# Side-chain changes in a minibinder against an OmpR/PhoB-type domain

The target was an OmpR/PhoB-type domain-containing protein from Sphingomonadales.

Target sequence: MLSNHNFIPDVTACFCPNCGCNLRESERLAYGNIVIDERGDLWFEGQPLLLTRCQHLIVEALVRAKGRGLTRSFLATIIGGEIYDQTISKYIQRARDSFRHIEPGFDQITSLRGFGAYRWECRTSL

Starting binder sequence: SPSDEDLAELLRFMIRVMKRVLGLPPSAKVSVEEAMQFFRDNDFKPGDSPEVIERILAEVLAQ

Co-folded model of the target and the binder:
């Protein structure tokens, strides 16, 4: 497994380091006001949502879980297994900030206190 | 059922995550037992009972 990202003309390199090449094609999901397209790109309220690699992986997992809670431990596994400080909560907050550029009232990532987990709240498209 | 299909979609995604984490190619064959162990080792707790997860996972992996 390659741990370093290098630029490659193939679009796949834009989402993830070398393991992201296996994510170039993705199962499309439309879930209320968020879409994950066949390239794995995120669209919120019909607008492209640009996230860092770790934020993107976390948000995709939460959306695909369709309201099921995912623990911080599991989310840490998704992004590569290393846990620095409170890294997951930092990525969650940065993702919220990015969503709020599109919708200032964004509230669709809920913290499940007591379980150390997060979930995606579905909202209908406007 | 719709809830089974939602879980199946999630489990298909989780198998892709497992393969990426373990450095396996997308075409790798994964047993139900291997996947269930990975989920336990990594604290995958979606709320569904282990028995339901295992049943749907078996269907997903047979595809």
């Amino acid at each position: 497994m390659l741990s370093n990202h290098n630029f490659i003309p193939d679009v796949t390199a834009c989402f993830c380091p070398n393991c992201g090449c296996n994510l170039r094609e993705s199962e499309r999901l439309a879930y209320g006001n968020i879409v994950i397209d066949e390239r794995g790109d995120l669209w919120f309220e019909g607008q492209p949502l640009l996230l860092t690699r770790c934020q993107h992986l976390i948000v995709e997992a939460l959306v695909r879980a369709k309201g099921r809670g995912l623990t911080r431990s599991f989310l840490a596994t998704i992004i590569g297994g290393e846990i620095y400080d409170q890294t997951i909560s930092k990525y969650i907050q940065r993702a919220r900030d990015s969503f709020r550029h599109i919708e200032p009232g964004f509230d669709q990532i809920t913290s499940l206190r007591g379980f150390g987990a997060y979930r995606w709240e579905c909202r209908t498209s406007l | 059922s719709p809830s089974d299909e939602d879980l199946a979609e999630l489990l298909r995604f989780m198998i892709r995550v497992m393969k990426r984490v373990l450095g396996l190619p997308p075409s790798a064959k994964v047993s139900v037992e291997e996947a269930m162990q990975f989920f336990r080792d990594n604290d995958f707790k979606p709320g569904d009972s282990p028995e339901v997860i295992e049943r749907i996972l078996a269907e997903v992996l047979a595809q």

Every structure and effect on binding described here was computed rather than measured.

## R20I

R20, in the binder's first helix, hydrogen-bonded to the backbone of target I78, despite lying near the positively charged target R53. In the predictions, R20I appeared to compromise binding. The binder shifted, I20 settled against target F15, and binder N42 lost contact with target F74. The hydrogen bond was probably worth more than relief from repulsion. The starting design remained the parent, which only an improved variant could replace.

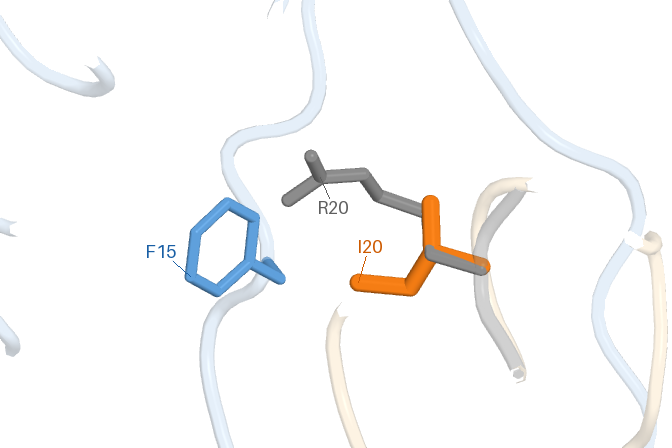
R20I beside target F15, with the parent overlaid on the new pose (old side chain gray, new orange, target residues blue). Only one of the repeated predictions is pictured each time, with dashes for its possible hydrogen bonds; a bond that most other predictions lack is treated as absent in the text.

## F38I

F38, in the binder's second helix, only grazed target T77. After F38I, the binder showed a loss in predicted affinity. I38 made no stable target contact and binder N42 lost target F74, suggesting that the ring had helped position its neighbors.

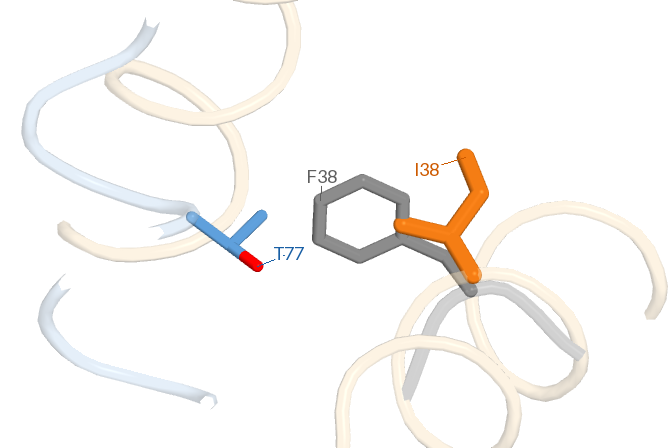
F38I beside target T77.

## V21S

V21, in the binder's first helix, rested against target T77. When V21S was introduced, the computed verdict was impaired binding. Serine scarcely reached T77, and binder D43 lost contact with target S73. A small polar group probably covered the threonine less well.

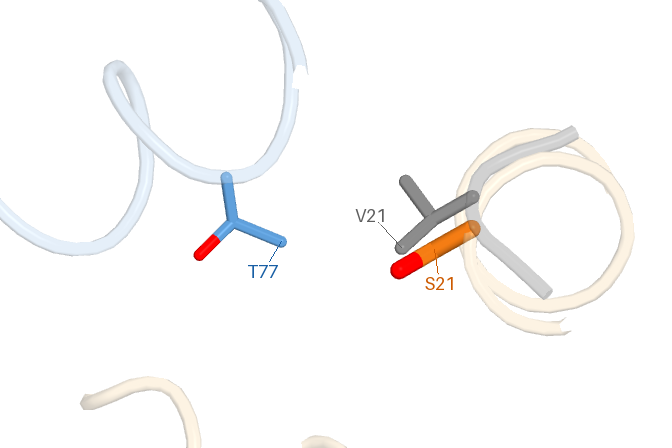
V21S beside target T77.

## P46E

The binder's loop residue P46 lay against target R68. According to the modelling, P46E compromised binding severely. No reliable pose emerged, so the contacts could not explain the loss. Proline's shape or rigidity may have mattered more than a possible charge pair with the arginine.

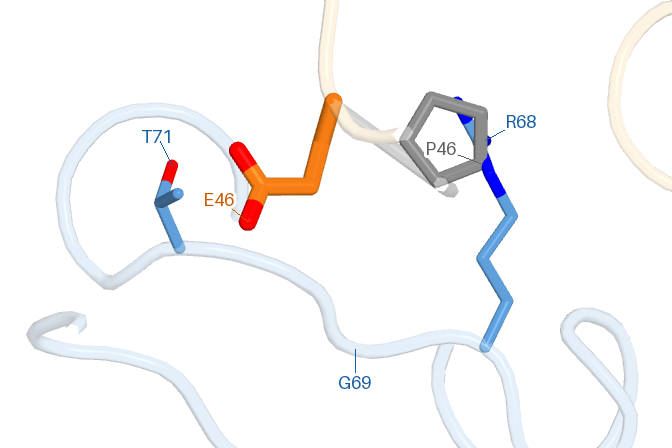
P46E with target R68, G69 and T71.

## F44W

In the same binder loop, F44 nestled against target L70 and F74. After F44W, predicted affinity fell below the parent's. Tryptophan kept F74 but lost L70, while binder D43 lost a hydrogen bond to target T71 and its packing against T71 and S73. The larger ring probably displaced the loop.

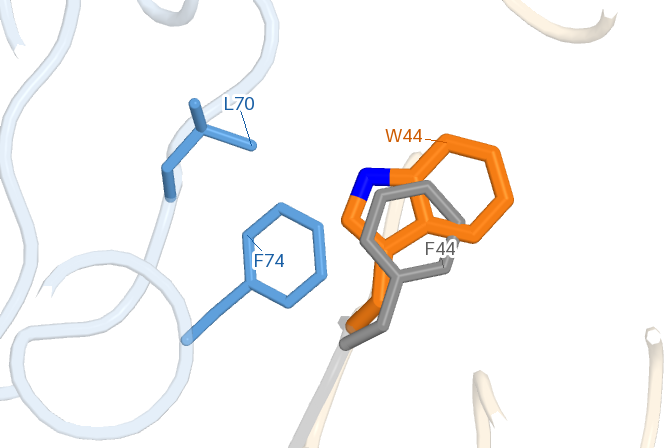
F44W with target L70 and F74.

## D48E

The binder's loop residue D48 formed a salt bridge with target R68. With D48E, the modelled result was weaker binding. The bridge survived and the backbone of binder P46 gained a hydrogen bond to R68, but binder D43 lost target S73. Accommodating the longer acid may have strained the loop.

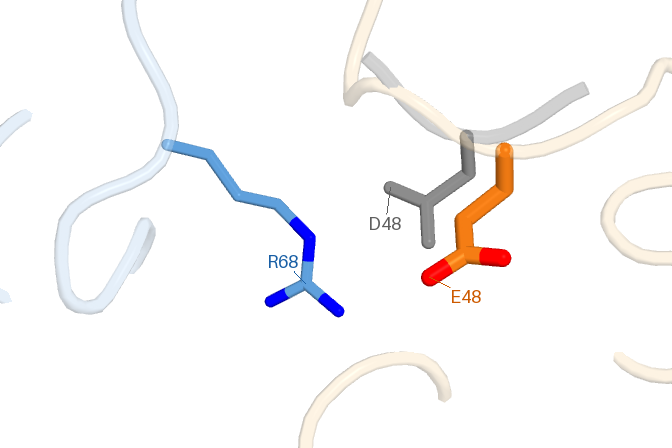
D48E beside target R68.

## V21A+F44E

This variant changed two binder residues, V21 against target T77 and F44 against target L70 and F74. In the predictions, V21A+F44E appeared to compromise binding greatly. The binder could not be placed reliably. Loss of nonpolar surface was a plausible cause, although neither change was tested alone.

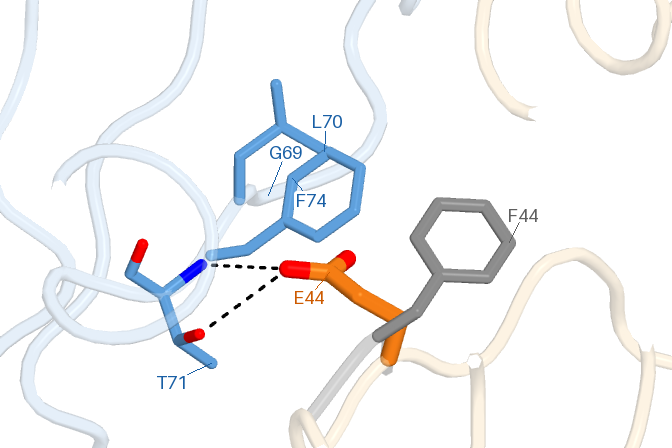
The F44E change with target G69, L70, T71 and F74.

## L10F

L10, in the binder's first helix, contacted target A65. After L10F, the binder showed a gain in predicted affinity, and this variant became the parent. Phenylalanine kept A65 and also reached target R64 and R68, probably because a broad ring could lie along the arginine side chains.

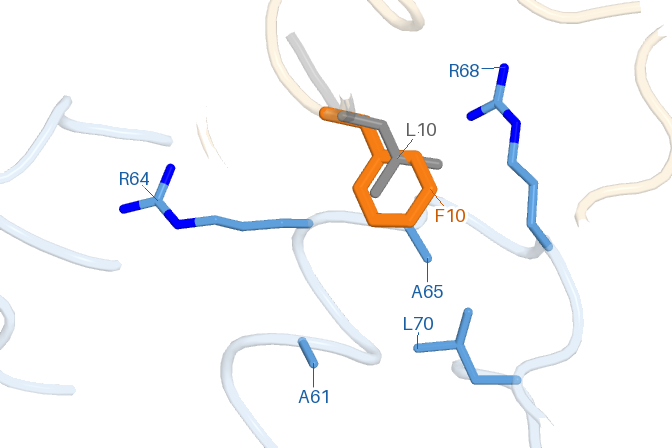
L10F with target A61, R64, A65, R68 and L70.

## P46G

In the new parent, the loop's P46 still leaned on target R68. When P46G was introduced, the computed verdict was impairment. Glycine only brushed target R68 and G69, and although binder F38 gained contact with target T77, binder D43 lost its hydrogen bonds and packing with target T71. As with P46E, removing proline may have loosened the loop.

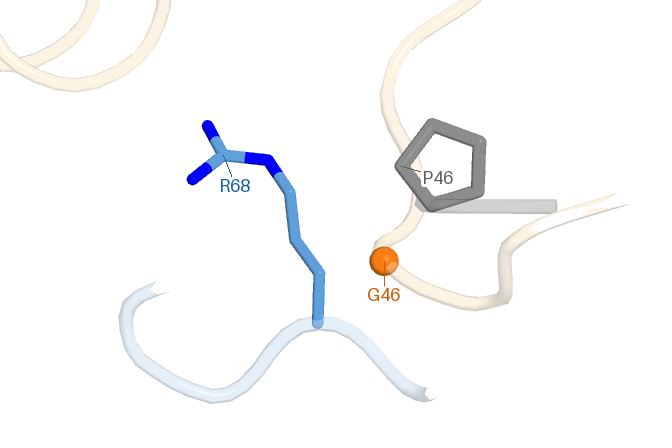
P46G beside target R68, with the parent overlaid on the new pose.

## F10R

The binder's F10 covered target R64, A65 and R68. The modelling indicated that F10R compromised binding severely. No dependable pose was found, plausibly because the change brought positive charge into an already basic patch.

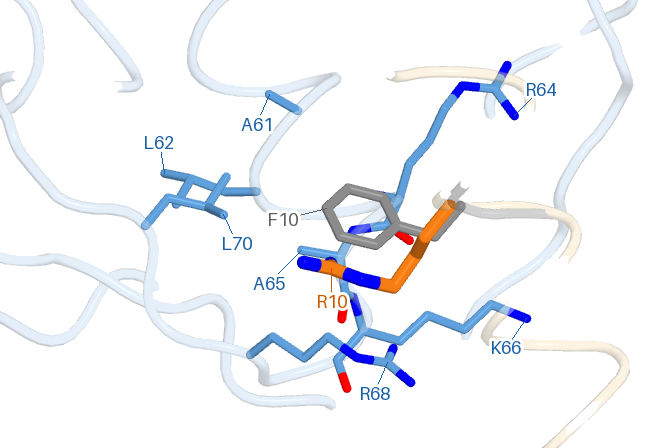
F10R overlaid on the parent's pose, with target residues including R64, A65, K66 and R68.

## E9D

E9, in the binder's first helix, formed a salt bridge with target K66 while lying near the acidic target E27. After E9D, predicted affinity dropped relative to the parent. Aspartate kept both relationships, so the contacts did not explain the loss.

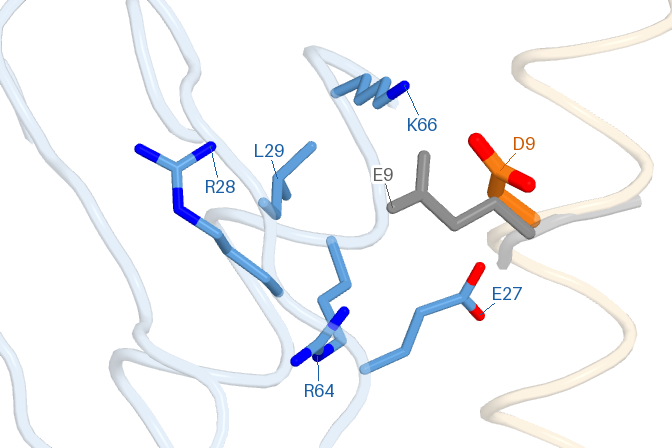
E9D with target E27, R28, L29, R64 and K66.

## F13M

F13, in the binder's first helix, lay across the helical target residues E60, A61 and R64. With F13M, the computed result was a large impairment. The binder had no reliable placement, suggesting that flexible methionine could not replace a flat, rigid ring on this surface.

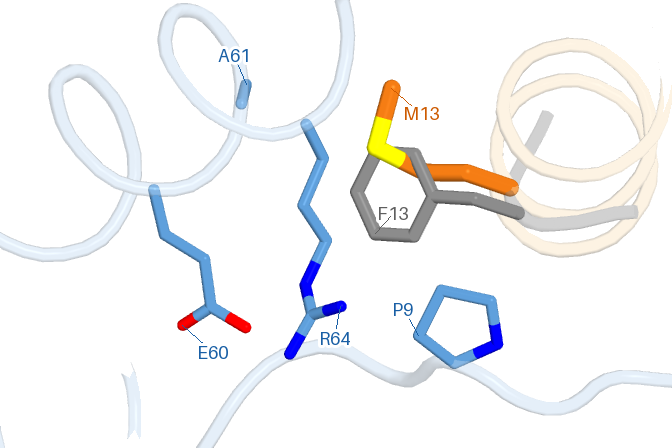
F13M with target P9, E60, A61 and R64.

## M14I

The next binder residue, M14, touched target F74. In the predictions, M14I appeared to boost binding, and it was carried forward with L10F. Isoleucine kept the F74 contact, and binder F38 now pressed against target T77. The compact, branched side chain may have let the surfaces sit closer.

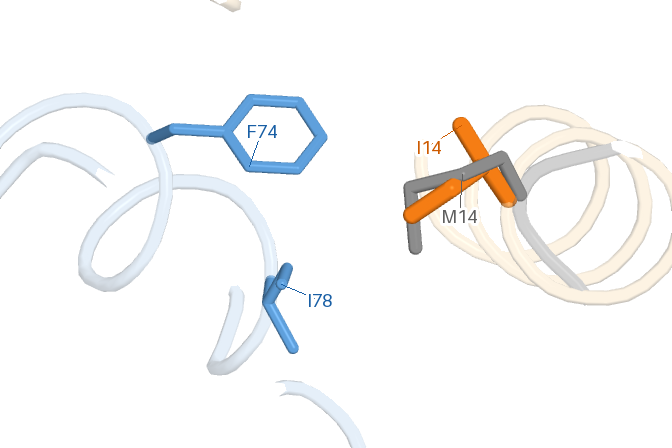
M14I with target F74 and I78.

## R16M

R16, in the binder's first helix, sat near the similarly charged target R64. After R16M, the binder showed lower predicted affinity than the parent. Methionine removed the apparent repulsion but found no lasting target contact, leaving the loss unexplained.

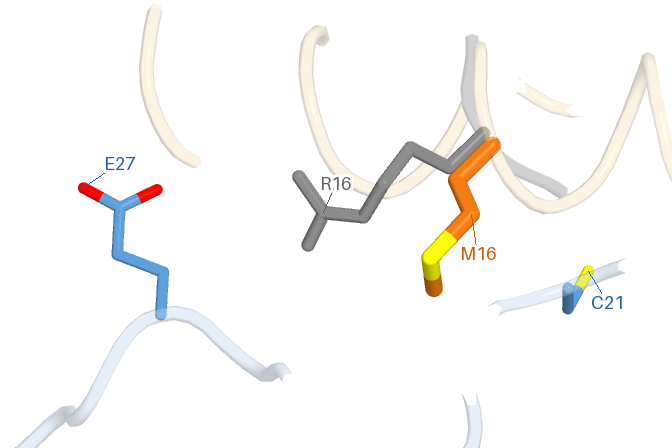
R16M with target C21 and E27.

## D43N

The binder's loop residue D43 touched target T71 and S73, hydrogen-bonding to T71 through both backbone and side chain. When D43N was introduced, the modelled verdict was impairment. Asparagine kept the backbone bond and packing at T71, but its side chain bonded to S73 instead, and binder R20 lost its bond to target I78. The carboxylate was probably the better partner for the threonine.

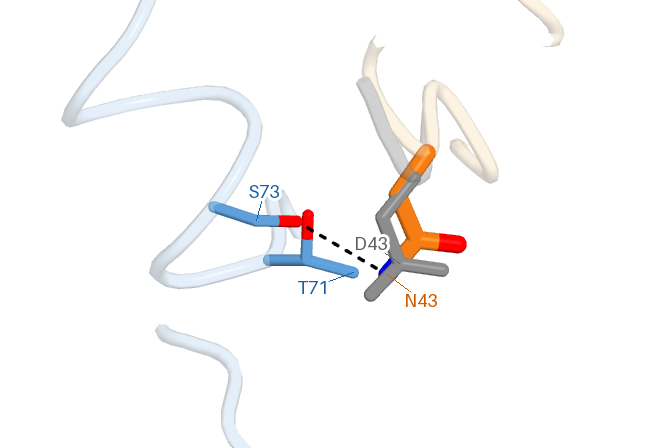
D43N with target T71 and S73.

## F10D+F44W

In the parent, F10 contacted target R64, A65 and R68, and F44 contacted target F74. According to the modelling, F10D+F44W compromised binding greatly. The binder adopted a different pose: D10 touched target T52 and hydrogen-bonded to the backbone of target R53, while W44 lay against target L50, L51 and T52, bonding to the L51 backbone. Replacing both phenylalanines probably destabilized the original arrangement, though each change's share was unresolved.

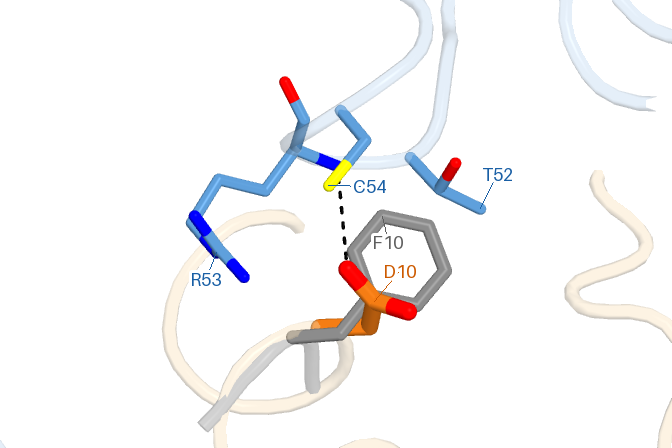
The F10D change with target T52, R53 and C54, the parent overlaid on the new pose.

## P26L+A28R

P26 and A28, in the loop after the binder's first helix, made no persistent target contact. After P26L+A28R, predicted affinity rose above the parent's, and both changes were kept. Neither new residue engaged the target steadily, so the contacts did not explain the gain, and neither change could be credited alone.

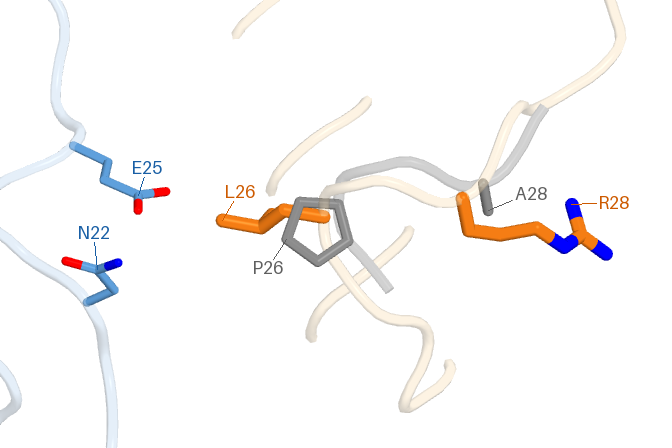
P26L+A28R with target N22 and E25.

## R20Y

Binder R20 still hydrogen-bonded to the backbone of target I78, near target R53. With R20Y, the computed verdict was weaker binding. Tyrosine lost that bond and merely skimmed target C19, and binder N42 lost target F74. The resemblance to R20I suggested that arginine's long reach to the backbone helped seat the binder.

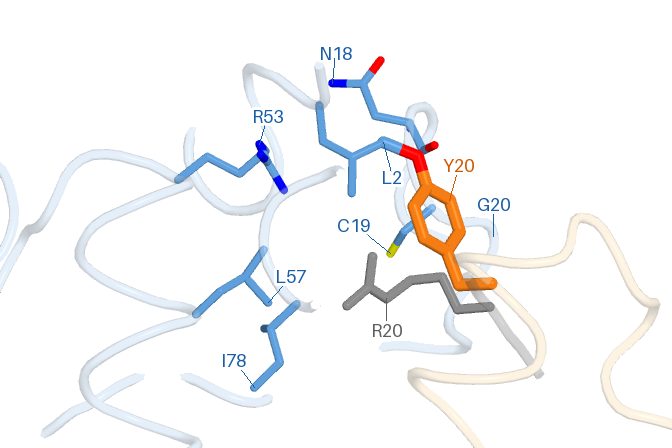
R20Y with target residues including C19, R53, L57 and I78.

## L10F+M14I+P26L+A28R

The best design combined these four changes and was predicted to bind far better than the starting binder.

Final binder sequence: SPSDEDLAEFLRFIIRVMKRVLGLPLSRKVSVEEAMQFFRDNDFKPGDSPEVIERILAEVLAQ

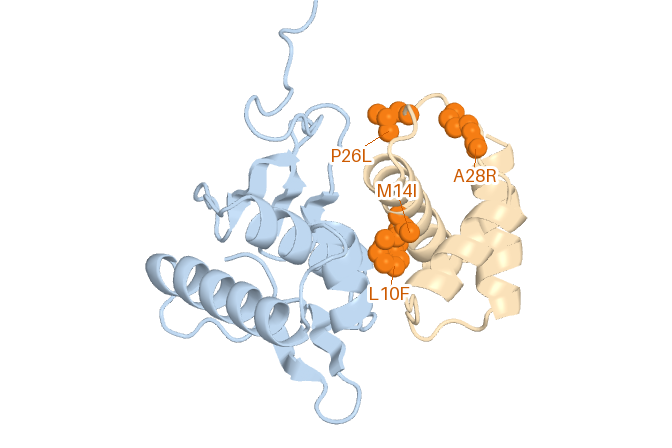
The final complex, with the target pale blue, the binder pale orange and the changed side chains as orange spheres.

The predictions favored a first binder helix with well-fitted nonpolar side chains: phenylalanines at 10 and 13 against the target stretch from E60 to R68, isoleucine at 14 against target F74, and valine at 21 against target T77. Binder V17, never varied, covered target I78. Around this core, the preferred binder residues were R20, bonding to the target backbone, and E9, pairing with target K66. Binder D6 and R12, also unvaried, formed salt bridges with target K66 and E27, respectively.

Further along the binder, the predictions favored F38 beside target T77, which binder N42 also contacted, and a loop presenting D43 to target T71, F44 to target F74, and P46 and D48 to target R68. Binder R16 and the L26 and R28 pair were preferred without a clear structural reason. The changes to avoid most were those with the largest predicted losses: variants with a charge at binder position 10, 44 or 46, or without the ring at 13. Even conservative changes to the acids at 9, 43 and 48 were disfavored, so a retained salt bridge did not guarantee retained affinity in the models.